The target is an acyl-CoA thioesterase from Cellvibrionaceae.

Target sequence: MSIDIITPRFCETDALGHINNVSYAAWLEQGRTGFFTRNAPHKHSPLMLVKLEINYRHESFHGTDVEVHTHLTKLGNSTFTLAQTIFQKQVVVVEAISVLVRFDSQNKRSLPFDDVSRAHWSALLK

Starting minibinder sequence: GSLTIKVDPKGEELFPPGPDNKKDLKKFLKDLDKLAKDINKKFKEDVNKEEIYKILEKHLGDFLKNIKKIIIEYEDDGKKKTFEFN

Modelled complex:
Amino acid sequence: MSIDIITPRFCETDALGHINNVSYAAWLEQGRTGFFTRNAPHKHSPLMLVKLEINYRHESFHGTDVEVHTHLTKLGNSTFTLAQTIFQKQVVVVEAISVLVRFDSQNKRSLPFDDVSRAHWSALLK
Amino acid sequence: GSLTIKVDPKGEELFPPGPDNKKDLKKFLKDLDKLAKDINKKFKEDVNKEEIYKILEKHLGDFLKNIKKIIIEYEDDGKKKTFEFN
Repeated sequence: MSIDIITPRFCETDALGHINNVSYAAWLEQGRTGFFTRNAPHKHSPLMLVKLEINYRHESFHGTDVEVHTHLTKLGNSTFTLAQTIFQKQVVVVEAISVLVRFDSQNKRSLPFDDVSRAHWSALLK
Repeated sequence: GSLTIKVDPKGEELFPPGPDNKKDLKKFLKDLDKLAKDINKKFKEDVNKEEIYKILEKHLGDFLKNIKKIIIEYEDDGKKKTFEFN
């Protein structure tokens, strides 16, 4: 489990005078970055987004921090499946599922887990 | 109500590897948030698949070429609408 605290910034008024204070996909990405920063043993292979599912449950408000919770639910041959939830004041605002592939940029193909890496990440499965 | 957006790539990933990959991802995520806002406004109206597709095209543009499937689901008062684009 990884938790990232984000302070929503004031939204600027759009061209029609509406206030826009929503950056959920960007907050989810920050949570994913935080998860890998905290749990990767050292610099790791590049990760590419393969699938994204975002469930918008409730609106959020400025003036109150949000929590992005990120945890690992599955390891594939070369992939991470992450489940993420954004909370504000204990209310689920967003739920998401992200699949990221380990990538060998030199050979332009996915990079399977070796035994050591698989064992490391398997210990973090929830 | 709740809104769900699911995006599946045609290839192994949503963005081909390249020098602008991180920039392209950030743009996609920003555009996705704008897309979700516009769709959420439209579900207060009686919308059809063509109207949703126009919103997808407006925000995603060229990225649609890399996408195998997008599913838009909206649920309010036990009523559910699902739109699938391939």

All structures and binding changes here are computed rather than measured, reflecting how a structure prediction model judges each variant's interface.

## Variant 1: L3Y

In the binder's first strand, L3 packs against target Y56 and shares a backbone hydrogen bond with it. Introduce L3Y and what you get is a steep decline in predicted binding. The model can no longer place the binder with confidence. The larger tyrosine ring may crowd the paired strands.

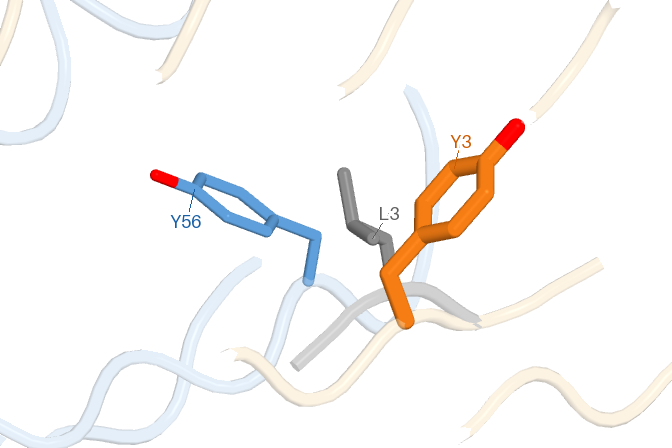
L3Y near target Y56, with the old side chain in gray, the new one in orange and the target in blue. In every panel, a dashed line is a polar contact in that particular model; the description keeps to bonds found in a majority of the models.

## Variant 2: D33N

D33, in the binder's first helix, sits against target S23, Y24 and A25, hydrogen bonding to the backbone of Y24 and A25. What is modeled here is D33N, and it appears to impair binding. The asparagine contacts target N21 and V22 instead, with hydrogen bonds to the N21 backbone and Y56. Aspartate's negative charge probably better suits the exposed backbone NH groups at the start of this target helix.

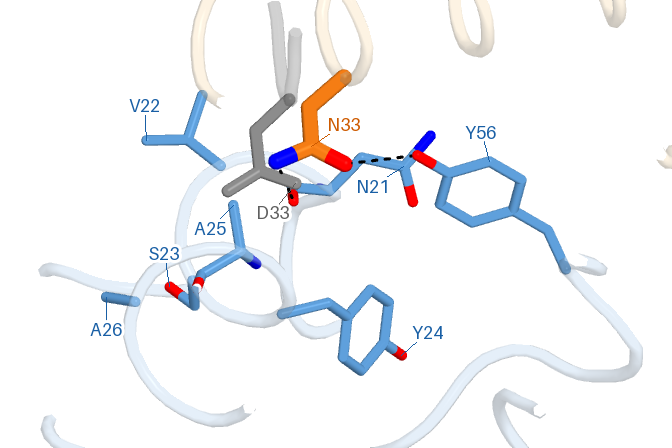
D33N with target N21 through A26 and Y56.

## Variant 3: K6I

Binder K6, in the first strand, rests against target E53. K6I is worth a look, because it leaves predicted binding about where it was. Isoleucine keeps the same contact, suggesting that lysine's positive charge adds little here, even beside a glutamate. The edit is not kept.

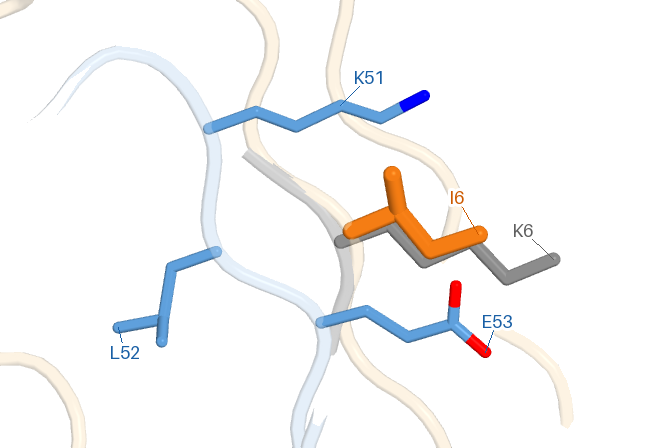
K6I beside target K51, L52 and E53.

## Variant 4: N40R

N40, in the binder's first helix, makes no consistent contact with the target. Against the best design so far, still the starting sequence, N40R is predicted to give a better binder. Arginine hydrogen bonds to the backbone of target Y56 and lies against E59, while binder L29 gains contact with target A26. Its length probably bridges a gap that asparagine cannot, and its charge suits the nearby glutamate. N40R is carried forward.

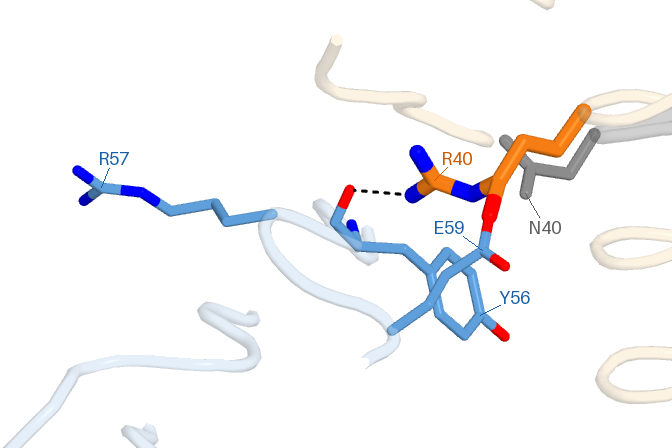
N40R with target Y56, R57 and E59.

## Variant 5: E13D

E13, in the binder's second strand, leans on target M48. Introduce E13D and predicted binding declines. Aspartate contacts target V50 instead, and binder L29 loses target A26. Since the charge is unchanged, the cause may be shorter reach or a shift in the local backbone.

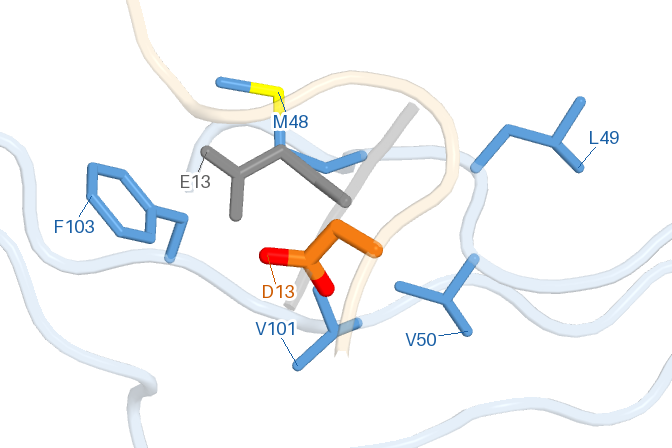
E13D with target M48, L49, V50, V101 and F103.

## Variant 6: E12I

Binder E12, also in the second strand, only grazes target V50, V101 and S110. The edit modeled in this case is E12I, and it appears to impair binding severely. No reliable bound arrangement emerges, and the faint original contacts do not explain so large a loss.

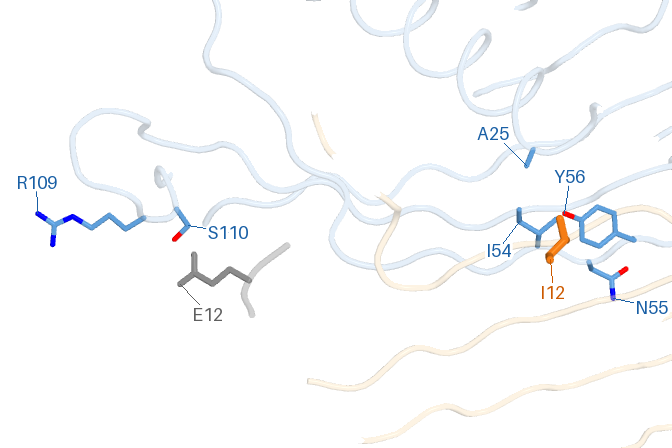
E12I laid onto the earlier design's pose, with target A25, I54, N55, Y56, R109 and S110.

## Variant 7: L29F

L29, in the binder's first helix, nestles against A25, A26 and E29 of a target helix. L29F deserves a look, because it weakens predicted binding. The ring keeps target A25 and reaches R32, L49 and L52, but gives up A26 and E29. The new contacts apparently do not make up for leucine's fit against the helix.

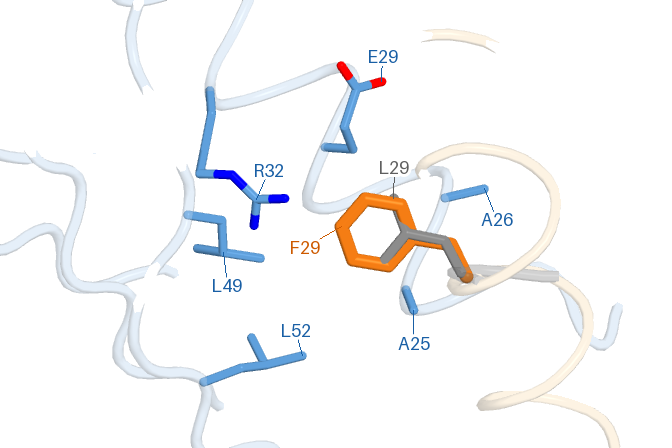
L29F among target A25, A26, E29, R32, L49 and L52.

## Variant 8: L29V

L29V shortens the same binder leucine that touches target A25, A26 and E29. Against the best design so far, it is predicted to give a poorer binder. Valine retains only target A25. It probably lacks the reach, and its branching next to the backbone is also less favorable in a helix.

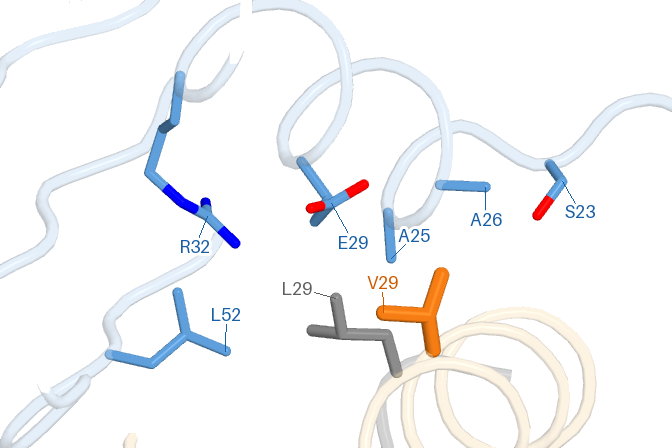
L29V with target A25, A26, E29 and their neighbors.

## Variant 9: V7P

Binder V7 pairs the first strand with target L52 through a backbone hydrogen bond. Introduce V7P and what you get is a large drop in predicted binding. The binder's placement becomes uncertain. Proline has no backbone NH to donate and often distorts a strand, so it may disturb the pairing as well as remove whatever valine's side chain contributes.

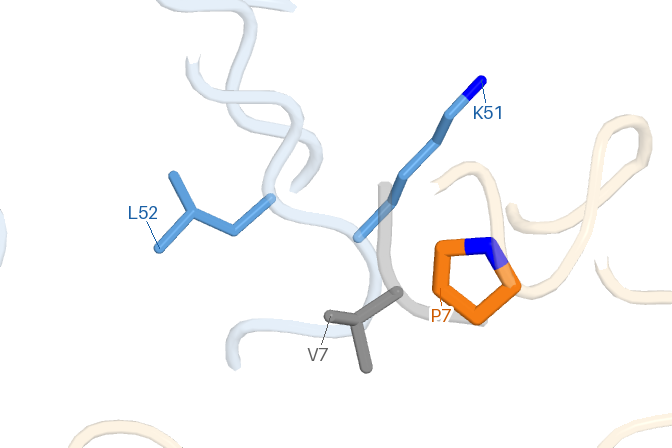
V7P beside target K51 and L52.

## Variant 10: D33N with R40 present

In the best design so far, binder D33 contacts target V22 through A25 and hydrogen bonds to Y56 and the backbone of Y24 and A25. D33N is modeled again in this background, and it appears to impair binding greatly. This time the model settles on no dependable complex. Both tests suggest that a neutral amide cannot stand in for the carboxylate at the start of the target helix.

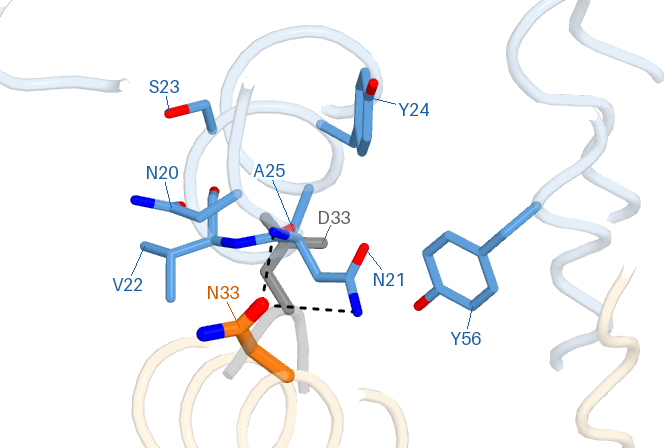
D33N with target N20 through A25 and Y56.

## Variant 11: K37E

K37, in the binder's first helix, just brushes target N20 and V22. The charge reversal K37E is worth noting, because it impairs predicted binding. Glutamate makes similarly faint contact with target N20, N21 and V22, and binder R40 gains packing against target Y56. These contacts do not explain the decline.

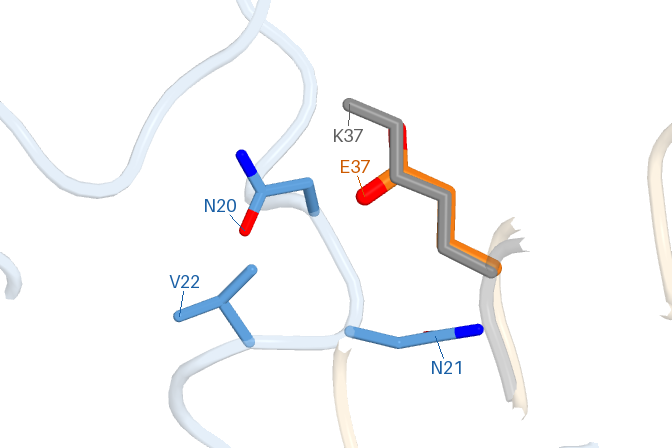
K37E near target N20, N21 and V22.

## Variant 12: V7A

V7A trims the binder valine whose backbone bonds to target L52. Compared with the best design so far, the result is predicted to be a far poorer binder. The hydrogen bond survives, so the contacts leave the loss unexplained. Valine favors strands more than alanine or proline does, and it may help hold this one in shape.

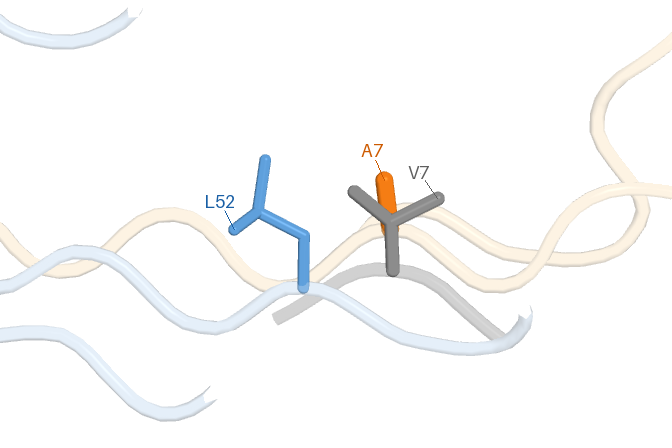
V7A beside target L52.

## Variant 13: E12K and L29I

Binder E12 skims target V50, V101 and S110, while binder L29 sits against target A25, A26 and E29. Introduce E12K and L29I together and you get a decline in predicted binding. Lysine grazes only target V50, isoleucine keeps A25 and E29 but loses A26, and binder L14 gains target K51. Isoleucine may fit less well than leucine, but the effects of the two edits cannot be separated.

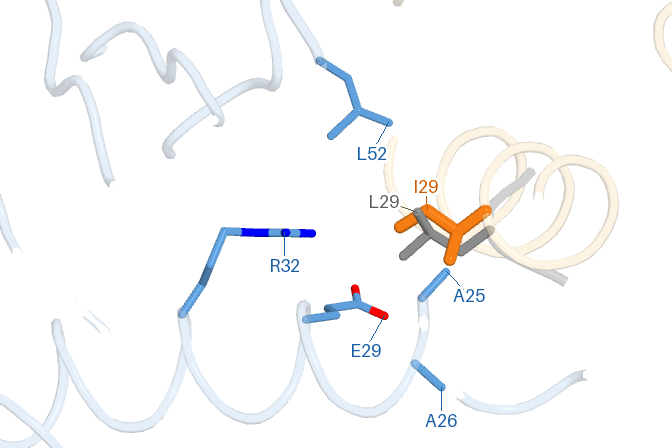
L29I with target A25, A26, E29, R32 and L52.

## Variant 14: L32W

L32, in the binder's first helix, lies just within reach of target A25, L52, I54 and Y56. What is modeled here is L32W, and it appears to weaken binding. Tryptophan packs against target L52, I54 and Y56 and hydrogen bonds to Y56. Closer contact need not mean a better interface: the bulky ring may strain the surrounding fit.

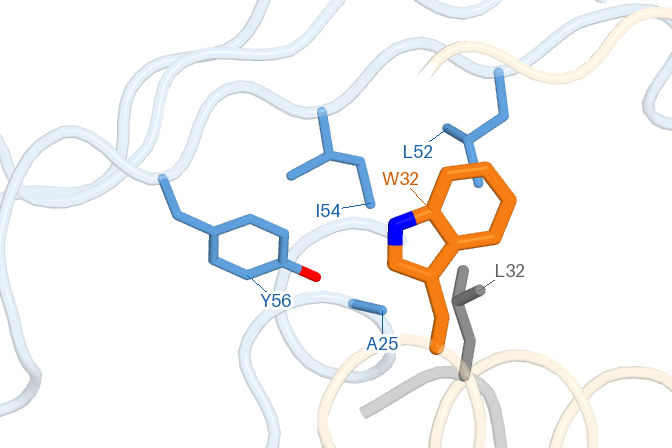
L32W among target A25, L52, I54 and Y56.

## Variant 15: L29Y

L29Y puts a hydroxyl-bearing ring where the binder's leucine meets target A25, A26 and E29. It merits a look, because it lowers predicted binding. Tyrosine contacts target A25, R32 and L52 and hydrogen bonds to R32. Elsewhere, binder L25 gains target L49 and binder E13 loses target M48. As with phenylalanine, giving up target A26 and E29 seems a poor trade.

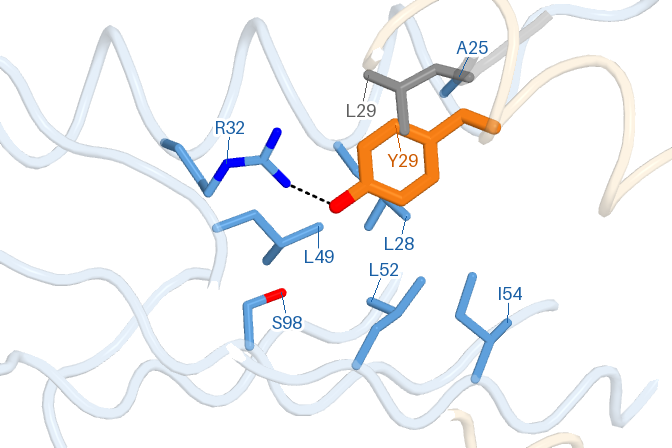
L29Y with target A25, R32, L49, L52 and nearby residues.

## Variant 16: L29A

L29A removes most of the binder side chain lying against target A25, A26 and E29. Against the best design so far, it is predicted to leave a weaker binder. Alanine keeps target A25 and A26 but loses E29. With both smaller and larger replacements faring worse, leucine's size and shape appear to matter.

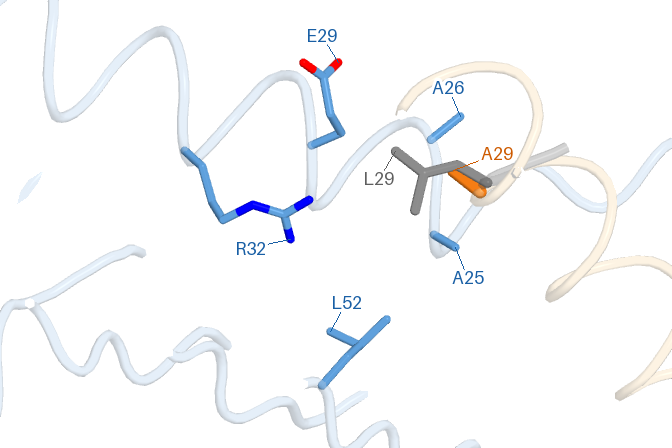
L29A with target A25, A26, E29, R32 and L52.

## Variant 17: P9L and E13P

P9, in the binder's first strand, touches target V50, and E13, in its second, touches target M48. Introduce P9L and E13P together and what you get is an improvement in predicted binding. Binder L9 packs against target L49 and V50 and forms a backbone hydrogen bond with V50. Binder P13 meets target F103, while binder L14 loses its backbone bond and packing with target L49.

Leucine supplies the backbone NH that proline lacks, which may extend the strand pairing, though neither edit is tested alone. Both are carried forward with N40R.

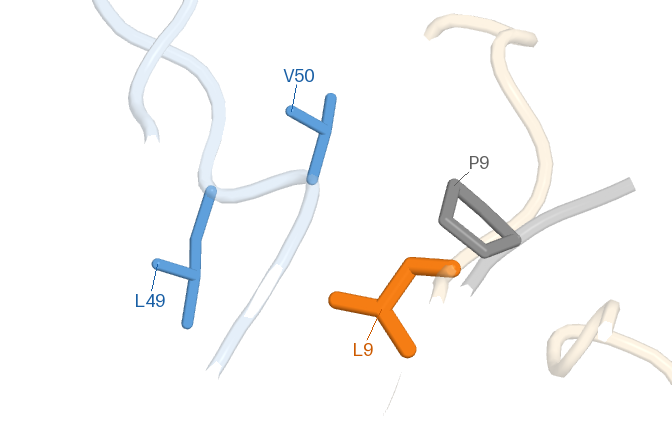
P9L beside target L49 and V50.

## Variant 18: L32K

Binder L32 still makes only light contact with target A25, L52, I54 and Y56. The modeled edit is L32K, and it appears to damage binding severely. The model finds no convincing placement for the binder. Burying a charge among these largely nonpolar residues is probably costly. Taken with L32W, this suggests a preference for a moderately sized hydrophobic side chain.

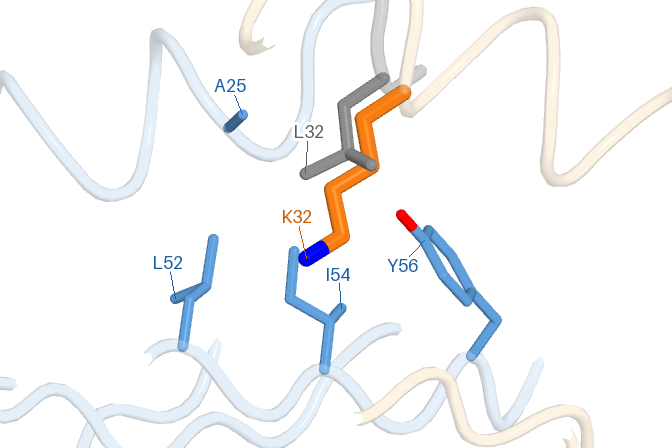
L32K among target A25, L52, I54 and Y56.

## Variant 19: E12I with L9 and P13 present

In the best design so far, binder E12 has no lasting contact with the target. E12I is worth another look, because here it improves predicted binding. I12 forms a backbone hydrogen bond with target L49, while binder L14 gains one with target L47 and packs against L49 and L100.

The same edit was strongly unfavorable in variant 6. P9L and E13P have probably repositioned this segment so that isoleucine, a good strand former, can support a new pairing with the target. E12I is kept.

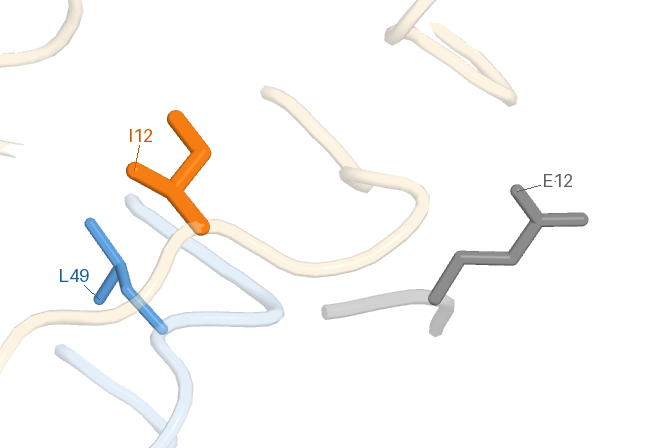
E12I near target L49, with the earlier binder laid onto the variant's pose.

## The best design

Variant 19 is the best overall, combining P9L, E12I, E13P and N40R. It is predicted to bind far better than the starting design, and the model is confident in its interface.

Final sequence: GSLTIKVDLKGIPLFPPGPDNKKDLKKFLKDLDKLAKDIRKKFKEDVNKEEIYKILEKHLGDFLKNIKKIIIEYEDDGKKKTFEFN

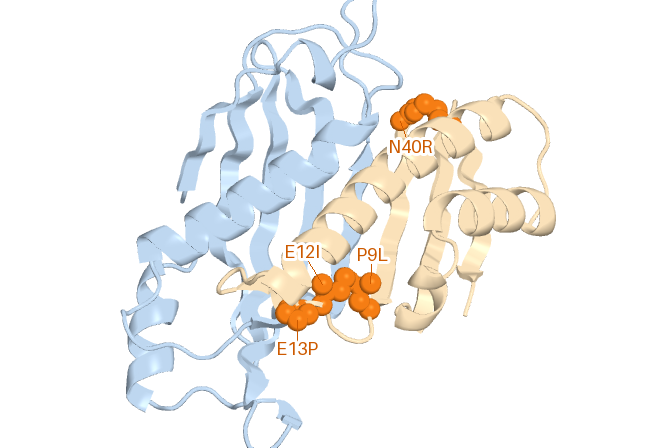
The whole final complex, with the target in pale blue, the binder in pale orange and side chains that differ from the start as orange spheres.

## What this target wants from a binder

The predictions favor extended backbone pairing along the target's strand residues from L47 to Y56. Binder L3, I5, V7 and L9 pair with target Y56, I54, L52 and V50, respectively. Binder I12 continues onto target L49, and binder L14 and F15 onto target L47. Nonpolar side chains accompany this pairing: binder L9 and L14 lie against target L49, binder P13 against target M48, and binder F15 against target F36, T37, H44 and L47. Leucine is preferred to tyrosine at binder position 3, and valine to alanine or proline at 7, while 6 accepts lysine or isoleucine.

On the binder's helix, the predictions favor leucine at 29 against target A25 and E29, leucine at 32 beside the nonpolar patch, and aspartate at 33 to bond with the backbone of target S23 through A25. Arginine at 40 reaches target Y56 and E59, and binder K44 forms a salt bridge with that same glutamate.

The predictions argue against enlarging or shrinking binder L29, placing bulk or charge at 32, neutralizing D33, reversing the charge at 37 or putting aspartate at 13. They favor isoleucine at 12 only once L9 and P13 are present, so an edit can be worth retesting after its neighbors change.